Designing a minibinder for an acidic patch on arsenate reductase

How does a small protein grip a surface crowded with negative charge? The site on this arsenate reductase from Gammaproteobacteria mixes aspartates and glutamates with a few oily side chains. Carboxylates are comfortable in water, so a binder that covers them must offer something in return, while also fitting the nonpolar surface between them. All structures and outcomes here are computer predictions, and none is a laboratory measurement.

The target sequence: MINSLKLYHNPDSSKSRAALALLEENDIEFETIYYLDHPPNKEEIRALAVKLGLNLKQLLRRNEATFEQFDLDDEELSEEIVLDIVSEHPILIERPILVRGDKAVIGRPPEAVLQFAQETTP

The starting binder, 65 residues long: SSSKAAEDDEEYQRMVERLYKLMKELLREPGMSYEEIIAKLAEASGGNENVTRVLKRLLRVMMAQ

Folding the sequences together gives this model.
Amino acid sequence: MINSLKLYHNPDSSKSRAALALLEENDIEFETIYYLDHPPNKEEIRALAVKLGLNLKQLLRRNEATFEQFDLDDEELSEEIVLDIVSEHPILIERPILVRGDKAVIGRPPEAVLQFAQETTP
Amino acid sequence: SSSKAAEDDEEYQRMVERLYKLMKELLREPGMSYEEIIAKLAEASGGNENVTRVLKRLLRVMMAQ
């Protein structure tokens, strides 16, 4: 379904758990995607950045050890190389993310996912 | 010159991406050392050491994991 809500969720993340709880407490219907168990491929990751209105590097957890080890902020790394590394290291993907069709929001703060889910198109 | 710098940037990025793919292939071969992989990447780059600098960093990280 094109307009179904999908929450990219990491149960080990407090902000991801808070976003999930807010959606459940407000009776929002959504699908949960456990992206560390079922990693998105490169095409899906690229699409996620577009839906967020971000470039690929803005999608990434900059404090993650893997980010620092590869120095993924290096401007000499092309988007394709960064994408390949992220596809093999999904822990790098910022979370939580709530997706509806061609739009998405990062749940930081978690309340942003509820606001996004309750938004009505004019 | 300034026009050469712009063309070099595009060529540099294409070469880095091509050599990155080669590096990933070489990492799958058993018994390849860091030095052996770097030597093959340097040869494939035509000896362009700027191209291999970024790949040396990535390779070191990937081989440490």
């Amino acid at each position: 379904m094109i307009n179904s809500l999908k929450l990219y969720h990491n149960p080990d993340s407090s902000k991801s758990r808070a976003a999930l709880a807010l959606l459940e407490e407000n009776d929002i219907e959504f699908e949960t995607i456990y992206y560390l168990d079922h990693p998105p491929n490169k095409e899906e990751i690229r699409a996620l950045a577009v839906k967020l209105g971000l470039n690929l590097k803005q999608l990434l957890r900059r404090n993650e050890a893997t980010f620092e080890q590869f120095d993924l902020d290096d401007e000499e790394l092309s988007e394709e190389i960064v994408l390949d590394i992220v596809s093999e290291h999904p822990i790098l993907i910022e979370r939580p993310i709530l997706v509806r069709g061609d739009k998405a929001v990062i749940g930081r703060p978690p309340e942003a996912v509820l606001q996004f889910a309750q938004e009505t198109t004019p | 010159s300034s026009s050469k710098a712009a063309e070099d940037d595009e060529e540099y990025q294409r070469m880095v991406e091509r050599l990155y793919k080669l590096m990933k292939e070489l990492l799958r071969e058993p018994g390849m050392s860091y030095e052996e992989i770097i030597a093959k990447l340097a040869e494939a780059s035509g000896g362009n050491e700027n191209v291999t600098r970024v790949l040396k960093r990535l390779l070191r990280v990937m081989m440490a994991q």

The starting binder engages the site with two helices. On helix 2, Y12, E17, Y20 and K24 meet a stretch of the target running from E76 to E88. On helix 4, R53 and V54 meet the target's E76, R57 pairs with its D71 and D74, and L58, V61 and M62 gather around its F70. Every mutation is made in the binder, and each mutant is compared with the current lead, which at first is the starting design.

Is the mutant with Q13K, I38M and N50K a stronger or weaker binder than the current lead? Result: stronger, by prediction. The binder's Q13, on helix 2, only grazes the target's loop from E75 to S78, and K13 likewise just brushes E75 and E76. Positions 38 and 50, on helices 3 and 4, make no lasting contact before or after. The contacts therefore do not explain the gain, although extra positive charge near an acidic surface may help. All three mutations are carried forward.

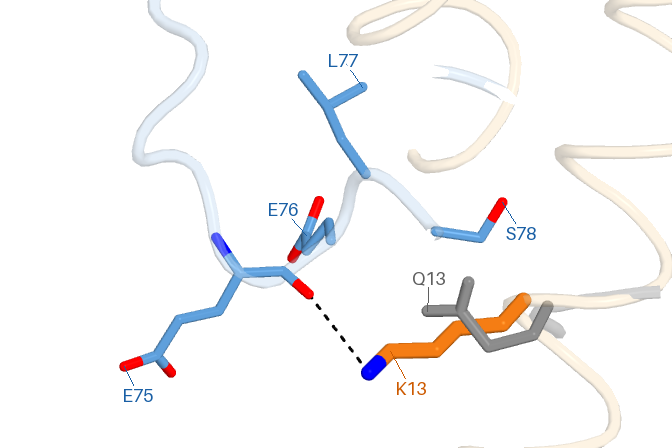
Q13K beside the target's E75, E76, L77 and S78, with the old side chain in gray, the new one in orange and target residues in blue. These views use one predicted model apiece and draw its polar contacts as dashes; some don't hold up in repeat predictions, and the text doesn't count them.

Would K21F make the binder better? Result: probably, yes. The binder's K21, on helix 2, has no stable partner, whereas F21 lies against the target's E80 and D84. Even acidic side chains contain nonpolar carbons, and a flat ring plausibly gains by covering them. The binder's R57 stops packing against the target's D71, but the balance is favorable, and F21 joins the lead.

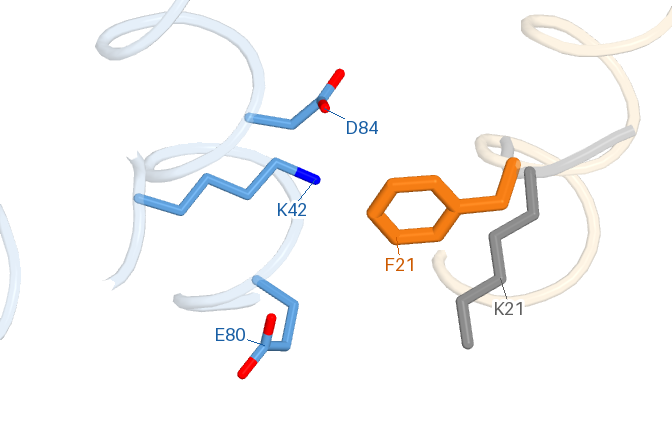
K21F with the target's K42, E80 and D84.

What do Y12W, K50Q and L58K do to binding strength? Result: predicted strength falls sharply. The binder's W12 keeps the tyrosine's hydrogen bond and packing with the target's E76, while Q50 gives up a faint contact there. On helix 4, K58 still lies against the target's F70 and L77 and adds a hydrogen bond to the F70 backbone, but it puts a charge in an oily spot. The binder's R57 loses its own bond to that backbone and its salt bridge to D74, bonding to the target's E68 and Q69 backbone instead. Burying lysine is a plausible culprit, though not an isolated one. The lead stays.

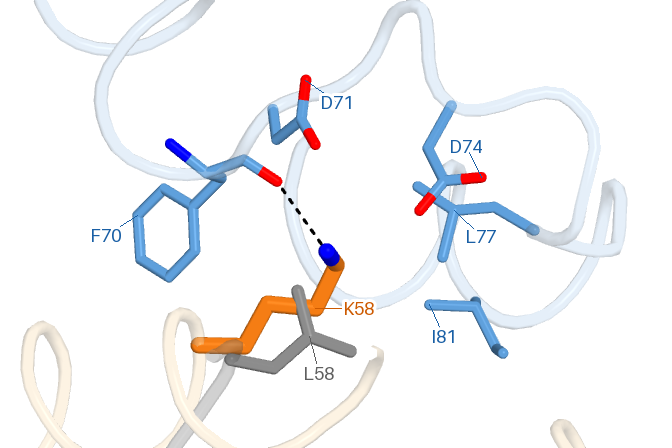
L58K among the target's F70, D71, D74, L77 and I81.

Is the mutant with D9P, Y12V and V16I worse at binding than the current lead? Result: no, it is predicted to be better. All three sit on helix 2. P9 removes a negative charge and barely reaches the target's E76, V12 gives up the tyrosine's hydrogen bond to E76, and the longer I16 now packs against it. The binder's K50 also settles against E76, while its K13 gains packing on the target's S78 and its R57 regains packing on D71. A closer fit around this loop may outweigh the lost hydrogen bond. The three mutations enter the lead together.

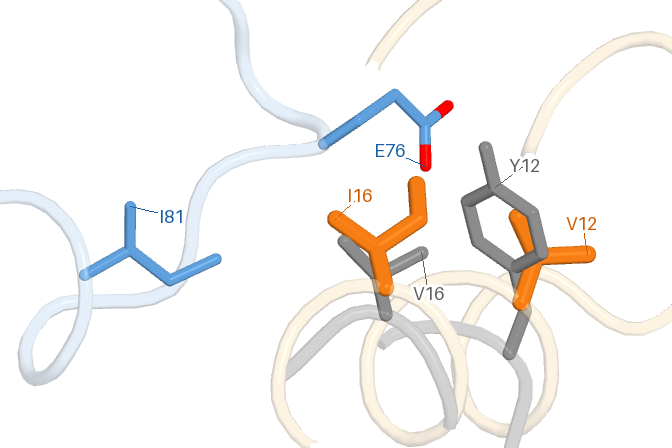
V16I and Y12V near the target's E76 and I81.

Is Y20E a neutral change as far as binding goes? Result: no, it is predicted to be severely detrimental. The binder's Y20, on helix 2, rests on the target's I81 and D84 and hydrogen bonds to D84. With glutamate there, no reliable bound arrangement emerges. The likely reason is that the ring's packing disappears while a negative charge arrives beside D84. The lead keeps its tyrosine.

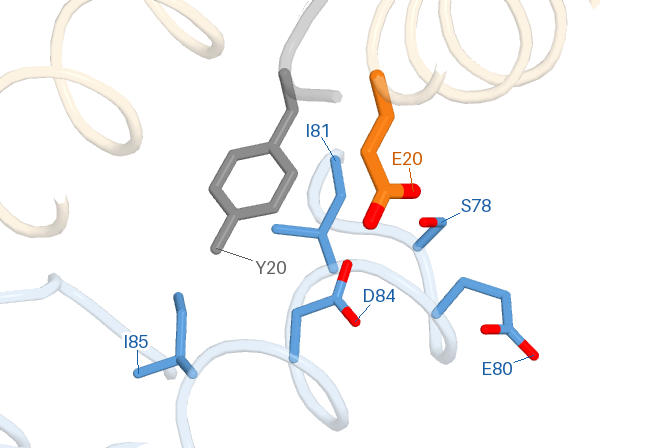
Y20E with the target's S78, E80, I81, D84 and I85.

Do K13E, Y20H and K24D cost us anything in binding? Result: yes, a great deal of predicted binding is lost. In the lead, K13 lies against the target's E76 and S78, and K24 forms salt bridges with its D84 and E88. Reversing both charges should invite repulsion, and histidine is a smaller, more polar ring than Y20. The mutant cannot be placed on the target with confidence, so the blame cannot be divided. It is set aside.

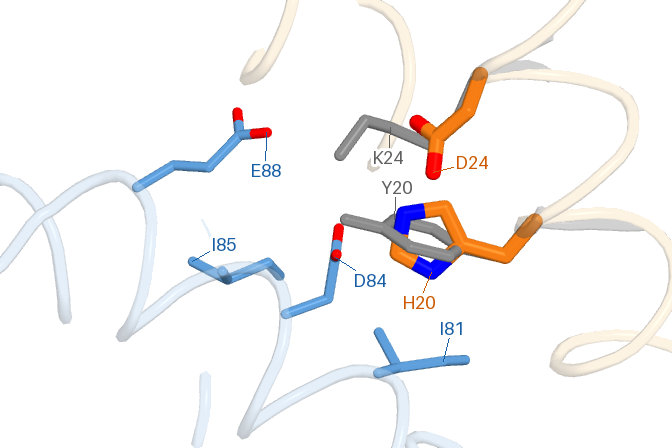
Y20H and K24D, overlaid on the lead's pose, with the target's I81, D84, I85 and E88.

Does the mutant with I16L, E17V and Y20R bind more strongly or more weakly? Result: much more weakly, according to the prediction. Again the complex is too uncertain to read. Leucine reshapes the side chain that packs on the target's E76, and valine cannot make the hydrogen bond from the binder's E17 to the target's S78. Arginine might seem a natural partner for the target's D84, but it probably covers the neighboring I81 less well than tyrosine does. The lead is unchanged.

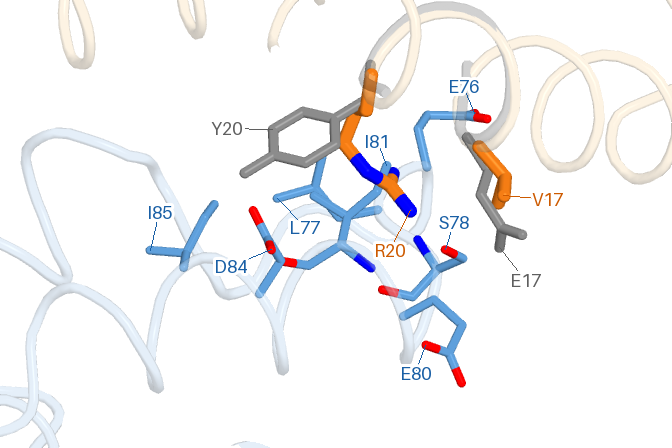
Y20R and E17V, overlaid on the lead's pose, near the target's S78, E80, I81 and D84.

Would K13H, F21K and V61F improve the binder? Result: probably not; it looks far worse. The binder's H13 gains a hydrogen bond to the target's E76 but leaves S78, and K21 surrenders the ring's packing on E80 and D84. On helix 4, V61 lies against the target's Q69 and F70, whereas the bulkier F61 trades Q69 for H89 and L92. Undoing the favorable K21F likely accounts for part of the drop, and the new contacts do not make up for it. None of these mutations is kept.

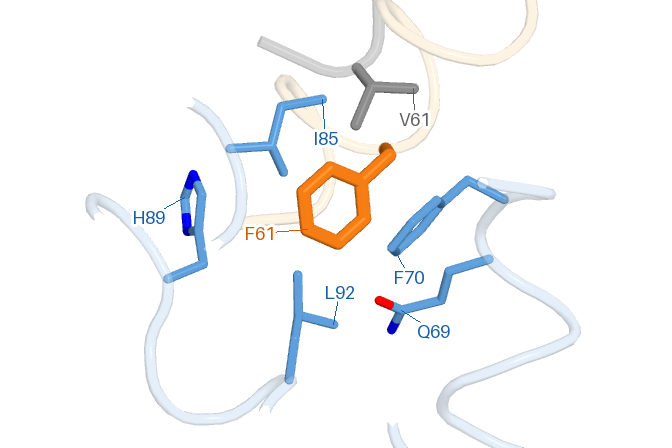
V61F with the target's Q69, F70, I85, H89 and L92.

How do I16N, Y20W and V61Q affect binding strength? Result: it is predicted to decrease greatly. The binder's W20 preserves a hydrogen bond to the target's D84 and packs on I81 and I85. The polar N16 and Q61, however, largely lose their predecessors' packing on the target's E76 and on its Q69 and F70, respectively. The binder's R53 replaces K50 as the salt bridge partner of E76, and R57 loses its bridge to the target's D71. Looser packing on both helices may explain the fall, so tryptophan cannot be judged separately. The lead stands.

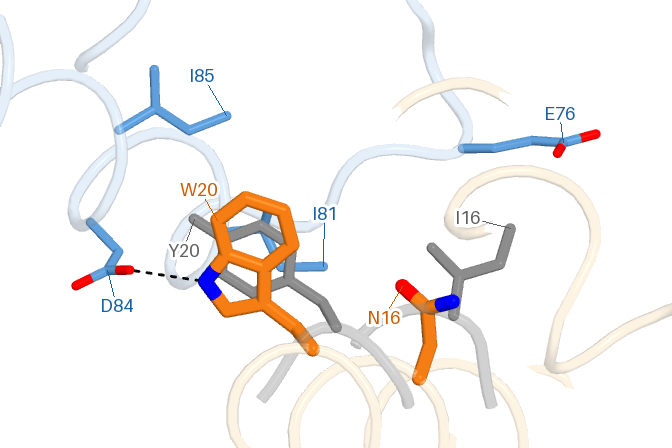
Y20W and I16N beside the target's E76, I81, D84 and I85.

Is the mutant with E17R, F21K and V61I a poorer binder than the current lead? Result: yes, it is predicted to be worse. The binder's E17 hydrogen bonds to the target's S78 and packs on S78, E80 and I81, but R17 keeps only the E80 contact. K21 forms a salt bridge with E80, I61 retains valine's contacts, and the binder's R57 loses its bridge to the target's D71. An exposed ion pair seems a poor exchange for close packing, and the mutant is dropped.

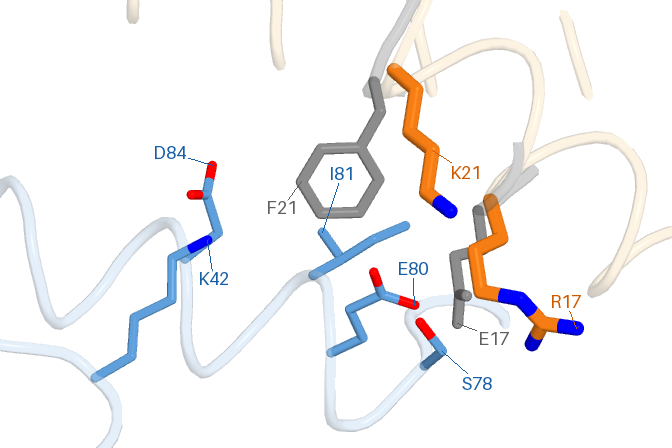
E17R and F21K with the target's K42, S78, E80, I81 and D84.

Are E17D, Y20L and L58N neutral for binding? Result: no, together they are predicted to be very harmful. No dependable complex is found. Aspartate shortens the binder's reach toward the target's S78, leucine cannot hydrogen bond to its D84, and asparagine puts a polar group where L58 meets its F70. Any of these could contribute, and the lead remains as it is.

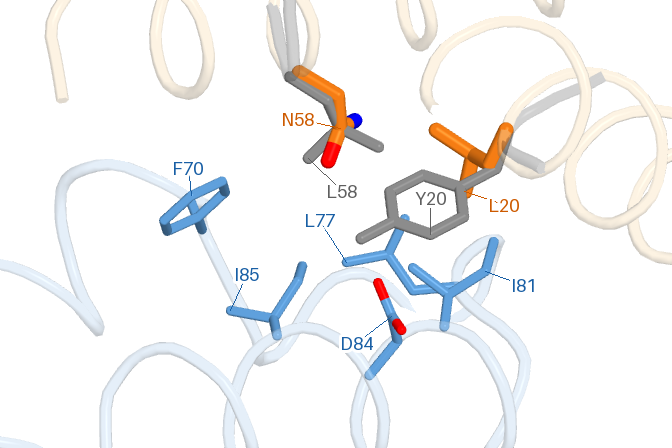
L58N and Y20L, overlaid on the lead's pose, with the target's F70, L77, I81, D84 and I85.

Does R57V cost us anything in binding? Result: no cost; predicted binding holds at about the same level. The binder's R57, on helix 4, forms salt bridges with the target's D71 and D74 and a hydrogen bond to its F70 backbone. V57 loses all of this and merely skims the target's Q69. Perhaps those interactions only just repay the price of pulling charged groups from water and fixing a flexible side chain. With no gain, the lead keeps R57.

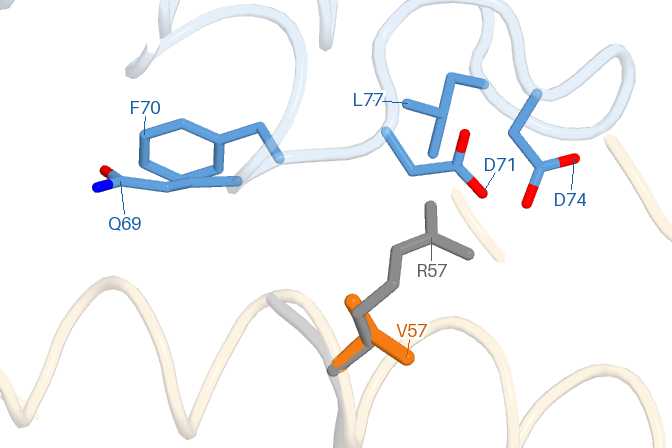
R57V with the target's Q69, F70, D71, D74 and L77.

Is the mutant with Y20R, R57L and V61F stronger or weaker than the current lead? Result: it is predicted to be far weaker. Its position on the target is left unresolved. Since valine is tolerated at binder position 57, suspicion falls more on losing the Y20 ring over the target's I81, or on the added bulk of F61 beside its Q69 and F70. The lead carries on.

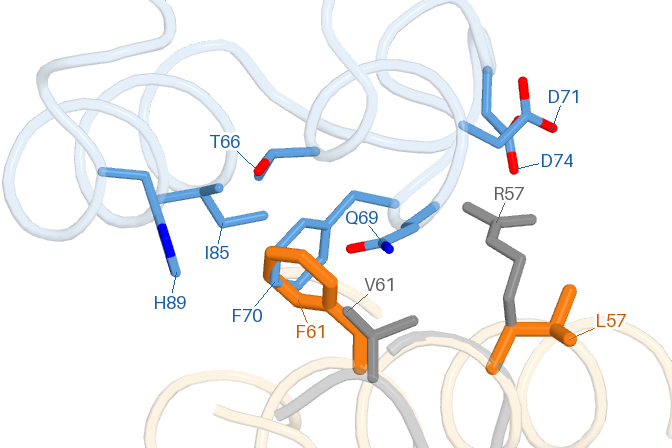
V61F and R57L, overlaid on the lead's pose, near the target's Q69, F70, D71, D74 and H89.

Would E17D, F21Y and V61G make a better binder? Result: probably not; it looks worse. The binder's D17 keeps the hydrogen bond to the target's S78 but loses the glutamate's packing. Y21 only grazes the target's K42, E80 and D84, and G61 has no side chain to lay against its Q69 and F70. The binder's I16 also slips off the target's E76, though R57 gains packing on F70. The hydrogen bond apparently cannot compensate for a looser fit, and the mutant is not adopted.

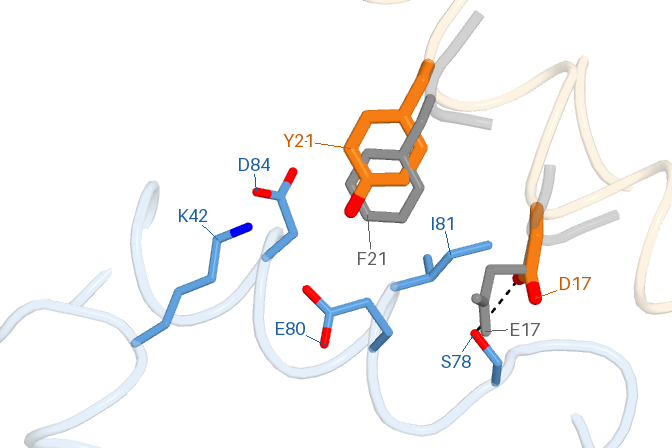
E17D and F21Y with the target's K42, S78, E80, I81 and D84.

What is the impact of E17R, R57N and V61S on binding strength? Result: a large predicted decrease. The binder's R17 forms a salt bridge with the target's E80 but loses the S78 hydrogen bond and the I81 contact. N57 hardly reaches the target, and S61 hydrogen bonds to the Q69 backbone while still touching F70. Meanwhile the binder's L58 comes away from the target's F70. New polar bonds again seem unable to replace lost packing, so the lead is retained.

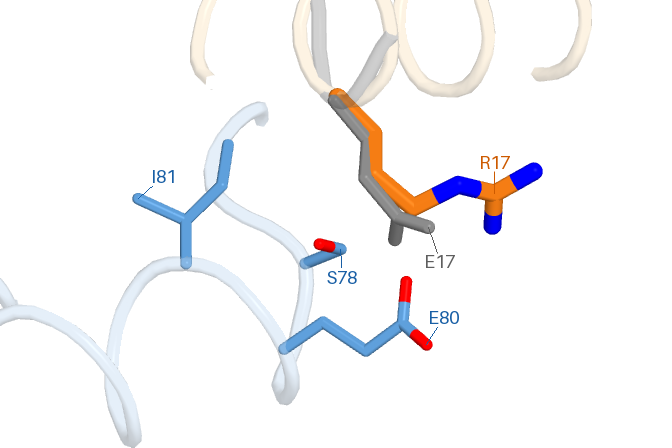
E17R beside the target's S78, E80 and I81.

Is the mutant with K13S, Y20I and R57Y worse at binding than the current lead? Result: yes, it is predicted to be much worse. No trustworthy binding arrangement appears. Serine removes a long, positive side chain near the target's E76, isoleucine offers neither a ring nor a hydrogen bond to its D84, and tyrosine places a bulky ring by its D71 and D74. The Y20 replacement is a likely contributor, given the other mutants at that position. These mutations are discarded.

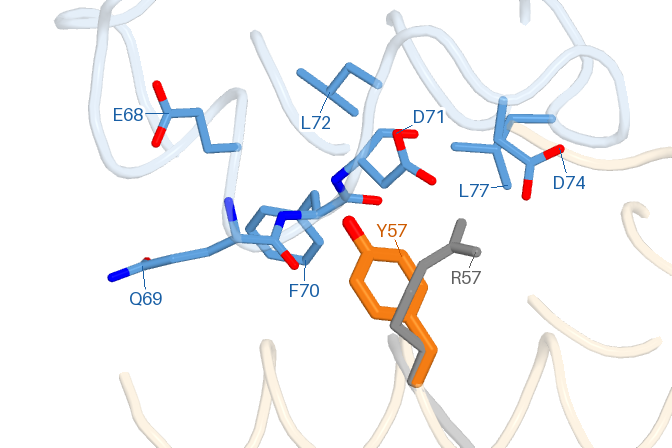
R57Y, overlaid on the lead's pose, near the target's Q69, F70, D71, D74 and L77.

The best design overall carries D9P, Y12V, Q13K, V16I, K21F, I38M and N50K. It is predicted to bind far better than the starting design, and its interface is modelled with confidence.

Its sequence: SSSKAAEDPEEVKRMIERLYFLMKELLREPGMSYEEIMAKLAEASGGNEKVTRVLKRLLRVMMAQ

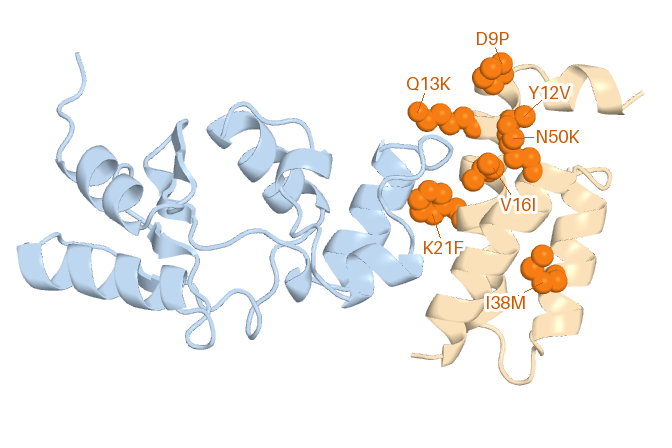
The whole final complex, with the target in pale blue, the binder in pale orange and the side chains that differ from the start as orange spheres.

What, then, does this target want? The predictions favor a tyrosine at binder position 20, covering the target's I81 and hydrogen bonding to D84, and a phenylalanine at 21, lying on E80 and D84. These have the clearest support, since each position is tested alone. With less direct evidence, they favor glutamate at 17 for both its packing and its bond to the target's S78, isoleucine at 16 against E76, and nonpolar side chains such as L58 and V61 around F70.

Lysines at binder positions 13, 24 and 50 appear to suit the nearby acids, but salt bridges vary in worth, and those of R57 can be given up with little predicted effect. The predictions argue against replacing Y20, adding negative charge opposite the target's D84, putting polar groups into the F70 patch, and trading snug packing for an exposed ion pair.